The surface to be covered is one face of a β-sheet on a DUF35 domain-containing protein from Actinomycetes, together with the loops at its edges. Much of this face is aromatic or aliphatic: tryptophan, phenylalanine, tyrosine, valine and leucine side chains lie side by side on neighbouring strands, with lysines, arginines and a histidine around them. A binder therefore meets a mostly nonpolar surface with positive charge near its margins. The poses and the direction of every change in binding described here were computed, and no measurement has confirmed them.

The target's sequence, which may be one domain of a longer protein, is: MSEATEPLPGSAKPLPDVDDPLTAPFWAAARESRLVLPRCTHCSYLQWPPEPVCPECRHTGRAWHEFPARGRLWSFAVYHRALDPAFAADVPYAVGLIELDAGRKMYGTMVGDPDALRVGRRVRAVFDPVNEDVTFVRWEVDDPEPAT

The starting binder, a minibinder of 94 residues, is: NNAYEYLLRVGFRARGRPITIYITPDTTFDDIRAMILAQLQADSDEEVDEEEVNYAAAAVLLLLEAAEDEGDGEEDIEALIREGLALLREFFRN

Predicted structure:
């Protein structure tokens, strides 16, 4: 009873629909360890996650481009309490907002030592295959401690 | 264990400067405000907009509420976290 009512990142594991045409190229590229993101074909606005129409110009055309899977940590939150008792081993849990070297920001789960997270540190993608169809893009610190 | 005395650690930018907030079970909204204000005033005599400090503190509280949400499983915890981080994205522009 209580297990069914707990809020859970990952317990009912809502896996993405990798065939959703709005996002399918992202998921296909992630399986190949590549970061591929859409730009509006009319105004070049890059948006992740994408919406059916471009928020800048309201056109629907998009083209997918590969970007370096690197950036800097813009903001972050580290949770030291289990978000779900069933996943107590998954703490600390960390989410970051990554400023990509290409200039836009995206959210992602942070992996590695959570105590290393500091605003401005360089980060890189870690591609995490959870099954044959789904690979998540996660992020970790990718520089020496502050002296870089 | 004492090595994990804080519940939530939040890093974000205000006036282009990095701010780190540590939340413990005893931390109140007024404590969060004071931590933000103290870090903004440490390097500057510039007047701080109290309304923006309150808003930033409320965004930190939203991140804490995401961790405390026991809900019926209908809420997307990652979406709540993303909303809180988005609210902290552009405070105190100069």

In the starting model, the binder's first strand ran along a target strand. Its Leu7, Arg9 and Gly11 made backbone-to-backbone hydrogen bonds with the target's His80, Val78 and Phe76. Two binder helices covered the rest of the sheet. From the second, Leu63 and Ala67 met the target's Tyr79; from the third, Ile81 and Leu85 lay against Tyr79, Val95, Phe76 and Tyr107, while Arg89 reached Leu97 and Lys105. This design was the first running best.

The first round placed methionine in place of Glu74, a loop residue of the binder with no steady contact to the target. Where this substitution was made, the binder's predicted affinity slipped by a wide margin, and the running best stayed as it was. The model settled on no trustworthy pose, so the contacts do not explain the loss.

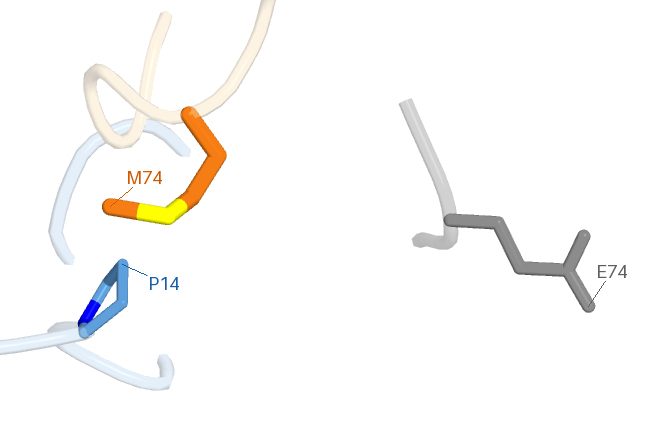
Methionine (orange) in place of the binder's Glu74 (gray), laid onto the earlier design's pose near the target's Pro14 (blue). Here and below, any dashes link polar atoms that lie close in one sampled model; a bond that most other predictions lack is treated as absent in the text.

The next round joined two substitutions on the third helix: lysine in place of Ile81, which packed against the target's Tyr79 and Val95, and glutamate in place of Ala86, which only grazed Tyr107. Owing to this pair, the complex was predicted to weaken, and the design was not carried forward. Neither new side chain held a steady contact. The pose shifted, and Leu63, Glu78 and Arg82 each lost a hydrogen bond to the target. Charged side chains probably suited this nonpolar area poorly, though the two effects cannot be separated.

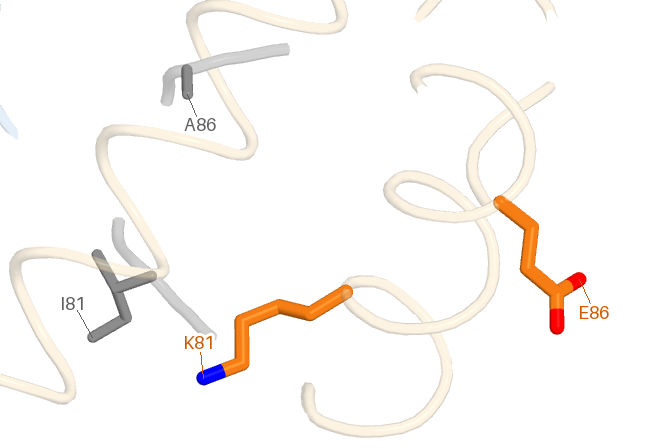
Lysine in place of Ile81 and glutamate in place of Ala86, with the old binder laid onto the new pose and no target residue close enough to be drawn.

Attention then moved to the first strand, with phenylalanine in place of Arg9. The arginine packed on the target's Phe76, paired with Val78 through its backbone, and used its side chain to hydrogen-bond the backbone of Pro114 and Leu117, although it also sat near the like-charged Arg118. Against the target, the phenylalanine variant was predicted to perform far worse than the running best, which was kept. No reliable pose emerged. One likely factor is that phenylalanine's side chain cannot form hydrogen bonds of this kind.

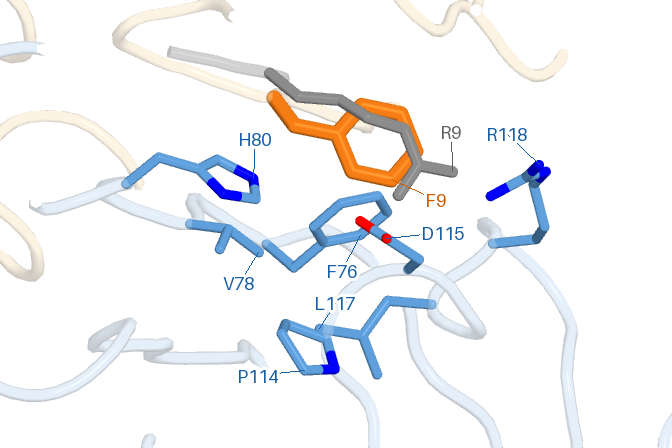
Phenylalanine in place of the binder's Arg9, near the target's Phe76, Val78, His80, Pro114, Asp115, Leu117 and Arg118.

Tyrosine in place of Leu63 came next. This second-helix leucine made a backbone hydrogen bond to the target's Tyr79. The tyrosine variant binds the target much worse, according to the prediction, and the running best did not change. The new residue kept that bond and added a hydrogen bond to Ser75 and packing on Ala77. Yet the pose shifted, and Glu78 lost its hydrogen bond to Tyr93 while Leu85 lost its packing on Phe76. The larger side chain may have gained local contacts at the expense of others.

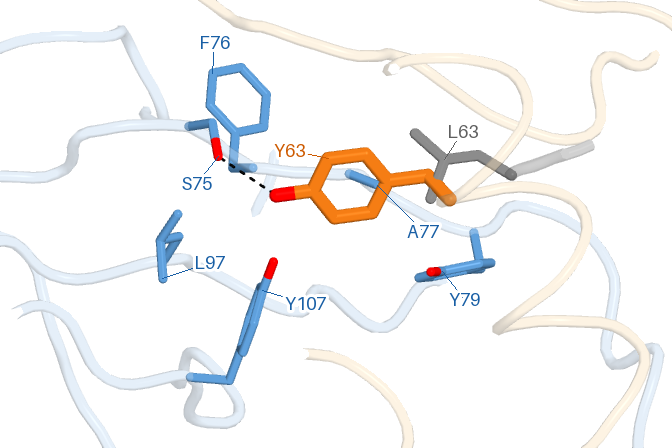
Tyrosine in place of the binder's Leu63, near the target's Ser75, Phe76, Ala77, Tyr79, Leu97 and Tyr107.

The following round put phenylalanine in place of Gly11, the first-strand residue whose backbone paired with that of the target's Phe76. Where this was done, predicted affinity fell sharply, and the substitution was dropped. The model gave no dependable pose. Glycine has no side chain, so a large ring probably crowded this close strand pairing.

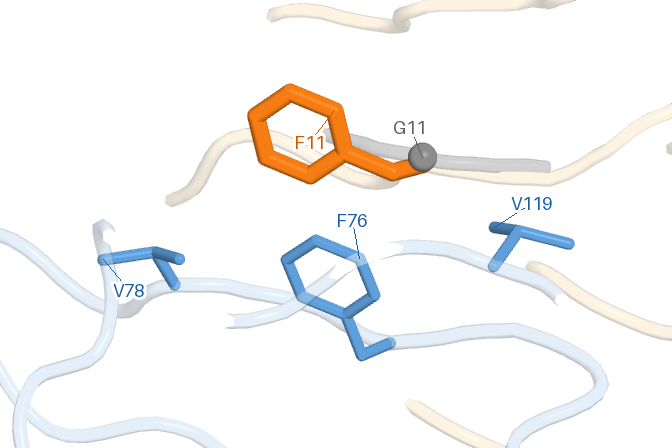
Phenylalanine in place of the binder's Gly11, near the target's Phe76, Val78 and Val119.

Gly11 was changed again, this time to isoleucine, along with glutamine in place of Tyr4, a loop residue that packed on the target's His80. Owing to the two substitutions together, the complex was predicted to be far weaker, and the running best remained. Again no pose could be trusted. Added bulk at position 11 may have contributed, but the loss of Tyr4's aromatic ring could have too.

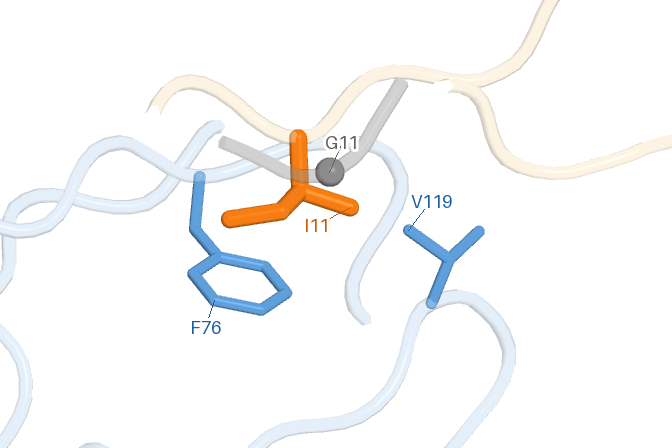
Isoleucine in place of the binder's Gly11, near the target's Phe76 and Val119.

Histidine in place of Leu7 tested the other end of the strand pairing, where the leucine's backbone bonded to that of the target's His80 and its side chain packed on Arg81. Against the target, the histidine variant was predicted to perform about on par with the running best, so it was not adopted. The backbone pairing survived, while the packing on Arg81 did not. The pose shifted, and Glu78 gained a salt bridge with Lys13 as Arg82 lost a backbone hydrogen bond to Tyr107. The retained pairing, which does not depend on the side chain, may account for the tolerance.

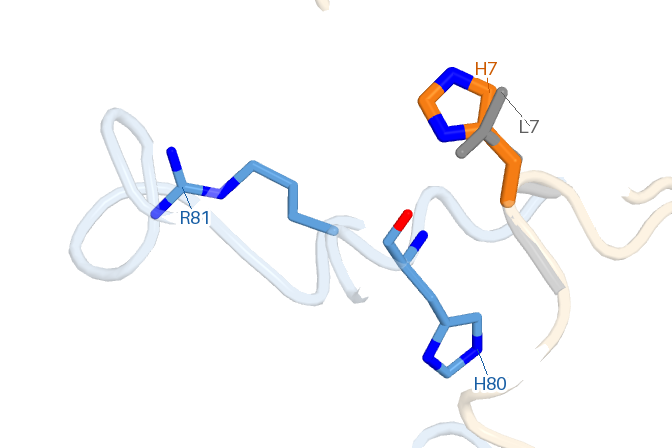
Histidine in place of the binder's Leu7, near the target's His80 and Arg81.

Another pair followed: isoleucine in place of Arg9, with its packing, backbone pairing and side-chain hydrogen bonds, and glutamate in place of Ile81, which packed on the target's Tyr79 and Val95. This double variant binds the target much worse, by the model's estimate, and the running best stood. No confident contacts could be read. Isoleucine cannot replace the arginine's side-chain hydrogen bonds, and glutamate puts charge among nonpolar residues; either or both may have mattered.

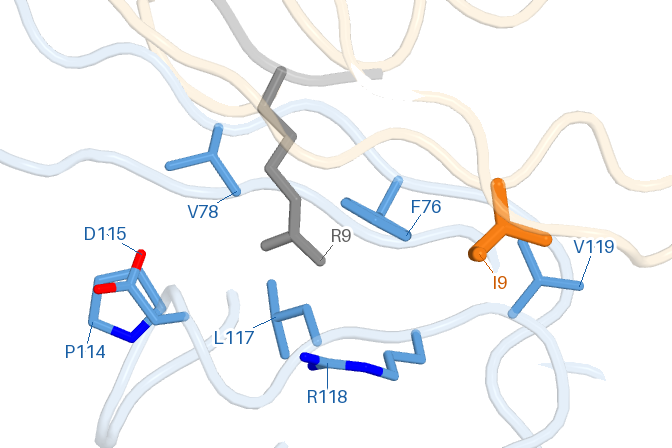
Isoleucine in place of the binder's Arg9, laid onto the earlier design's pose near the target's Phe76, Val78, Pro114, Asp115, Leu117, Arg118 and Val119.

On the third helix, histidine then took the place of Leu85, which packed on the target's Ser75, Phe76, Val95 and Tyr107. Where this substitution was made, predicted affinity slipped, and it was not kept. The histidine still touched Phe76, Val95 and Tyr107, and its backbone gained a hydrogen bond to Tyr107. Elsewhere, Leu63 and Glu78 lost their hydrogen bonds to Tyr79 and Tyr93. A more polar side chain was probably a poorer match for this largely nonpolar pocket.

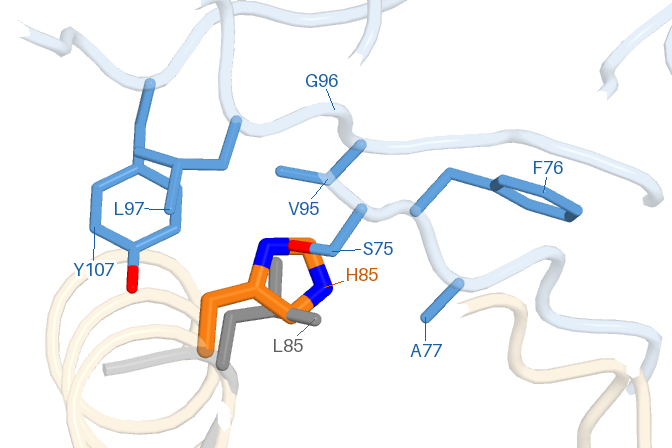
Histidine in place of the binder's Leu85, near the target's Ser75, Phe76, Ala77, Val95, Gly96, Leu97 and Tyr107.

The second helix was revisited with histidine in place of Leu63, which bonded through its backbone to the target's Tyr79, and asparagine in place of Ala67, which packed on that same tyrosine. Owing to this pair, the complex was predicted to weaken greatly, and the running best was unchanged. His63 gained a hydrogen bond to Ser75 and packing on Ser75 and Phe76, but Asn67 held nothing steadily. The pose shifted, and Ile81 lost its packing on Tyr79. Polar side chains may fit poorly here, though the pair hides which one did the harm.

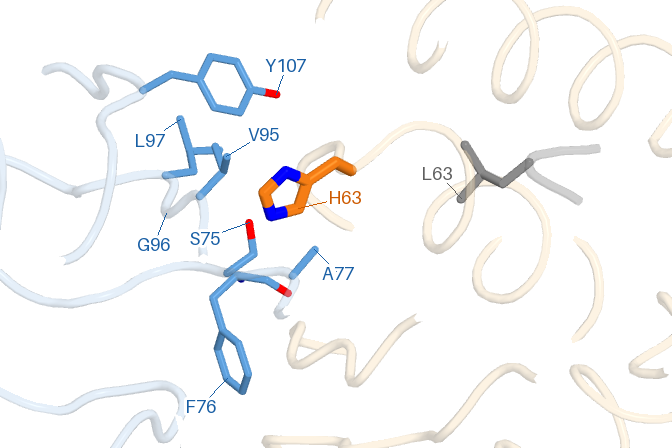
Histidine in place of the binder's Leu63, with the old binder laid onto the new pose near the target's Ser75, Phe76, Ala77, Val95, Gly96, Leu97 and Tyr107.

Arg9 was then replaced by threonine, putting at stake the same packing on Phe76, pairing with Val78 and hydrogen bonds to the backbone of Pro114 and Leu117. Against the target, the threonine variant was predicted to perform better than the running best, and it became the new one. Thr9 kept the backbone pairing, packed on Phe76 and Val78, and formed a hydrogen bond with His80. It gave up the arginine's bonds to Pro114 and Leu117, but also its like charge near Arg118. A small, uncharged side chain that can still hydrogen-bond probably suited this spot.

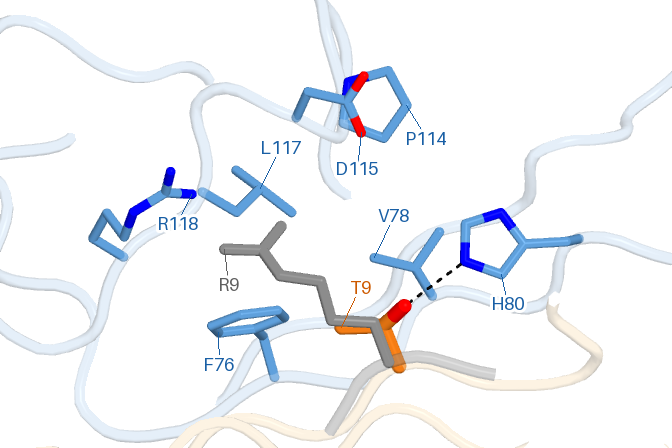
Threonine in place of the binder's Arg9, near the target's Phe76, Val78, His80, Pro114, Asp115, Leu117 and Arg118.

Working from the Thr9 design, the next round placed glutamate in place of Ile77, which had no steady contact, and leucine in place of Arg82, which packed on the target's Tyr107 and made a backbone hydrogen bond to it. The double variant binds the target far worse, the model suggests, and the Thr9 design was retained. Leu82 still packed on Tyr107 but lost the backbone bond, Glu77 found no steady partner, and the pose shifted. These contacts do not fully explain so large a drop, or say which substitution caused it.

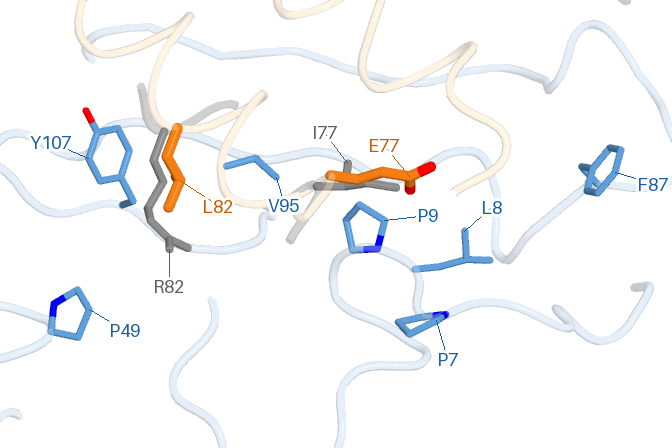
Glutamate in place of Ile77 and leucine in place of Arg82 on the binder, near the target's Pro7, Leu8, Pro9, Pro49, Phe87, Val95 and Tyr107.

Alanine in place of Tyr6, a loop residue packed on the target's His80, was then combined with aspartate in place of Arg89, which packed on Leu97 and Lys105. Where both were made, predicted affinity climbed, and this design became the running best. Ala6 only brushed His80 and Arg81. Asp89 formed a salt bridge with Lys105 and a hydrogen bond to Trp74, and still packed on Leu97. Nearby, Ile77 now packed on Phe87. Exchanging a positive charge for a negative one beside a lysine probably helped, but the share due to Ala6 is unknown.

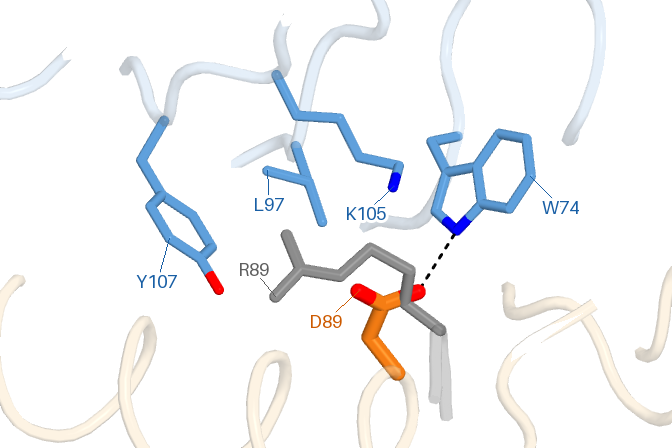
Aspartate in place of the binder's Arg89, near the target's Trp74, Leu97, Lys105 and Tyr107.

From there, leucine was placed in place of Ile81, which now packed on the target's Tyr79, Tyr93 and Val95, and glutamate in place of Arg82, which packed on Tyr107 close to the like-charged Lys13. Owing to these substitutions, the complex was predicted to weaken, and they were set aside. Leu81 lost Tyr79 but kept Tyr93 and Val95; Glu82 still packed on Tyr107 but formed no salt bridge with Lys13. Leu63 also lost its backbone bond to Tyr79, and Ile77 its packing on Phe87. The lost nonpolar packing may have outweighed any relief of charge.

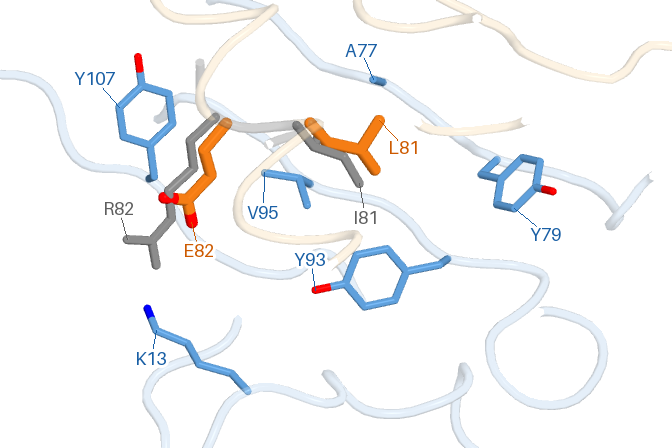
Leucine in place of Ile81 and glutamate in place of Arg82 on the binder, near the target's Lys13, Ala77, Tyr79, Tyr93, Val95 and Tyr107.

Another round paired valine in place of Phe12, a first-strand residue that lightly touched the target's Trp74, Ser75 and Val119, with threonine in place of Asp72, a loop residue without steady contact. Against the target, this variant was predicted to perform far worse than the running best, which was kept. No trustworthy pose was found. Valine is smaller than phenylalanine and not aromatic, which may have mattered, but the slight contacts at these positions do not explain the size of the loss.

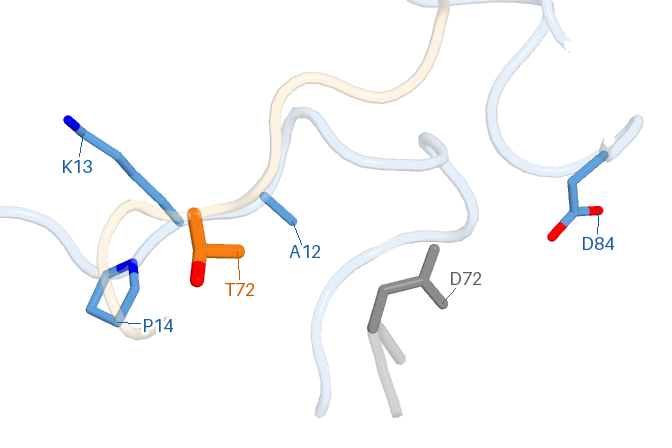
Threonine in place of the binder's Asp72, laid onto the earlier design's pose near the target's Ala12, Lys13, Pro14 and Asp84.

The overall best was therefore the design carrying threonine at position 9, alanine at 6 and aspartate at 89, predicted to bind far better than the start, with a confidently modelled interface: NNAYEALLTVGFRARGRPITIYITPDTTFDDIRAMILAQLQADSDEEVDEEEVNYAAAAVLLLLEAAEDEGDGEEDIEALIREGLALLDEFFRN

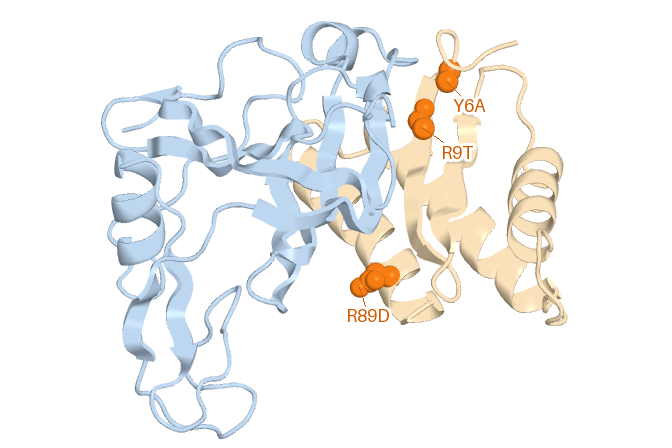
The whole final complex, with the target in pale blue, the binder in pale orange and the side chains that differ from the start as orange spheres.

Taken together, the predictions favor a binder that pairs its first strand with the target's and lays nonpolar helix residues across the sheet. Positions 7, 9 and 11 carry the pairing to the target's His80, Val78 and Phe76. Position 7 seems tolerant, since leucine and histidine fared about equally. Position 9 favors a small side chain able to hydrogen-bond: threonine did better than arginine, and phenylalanine did far worse. Position 11 favors glycine, and bulk there is best avoided.

On the helices, leucine is favored at 63 and 85, and probably isoleucine at 81, facing the target's Tyr79, Tyr93, Val95, Phe76 and Tyr107. Charge at 81 looks unwise, although it was only tried alongside other changes, as was the loss of alanine at 67. Near Lys105, an acidic residue at 89 appears to suit the target better than a basic one, with some doubt because Ala6 arrived with it. Arg82 is best left alone for now, since both replacements came in pairs that did worse. Finally, a residue without steady contact is not automatically free to change: replacing Glu74 alone was predicted to be very costly.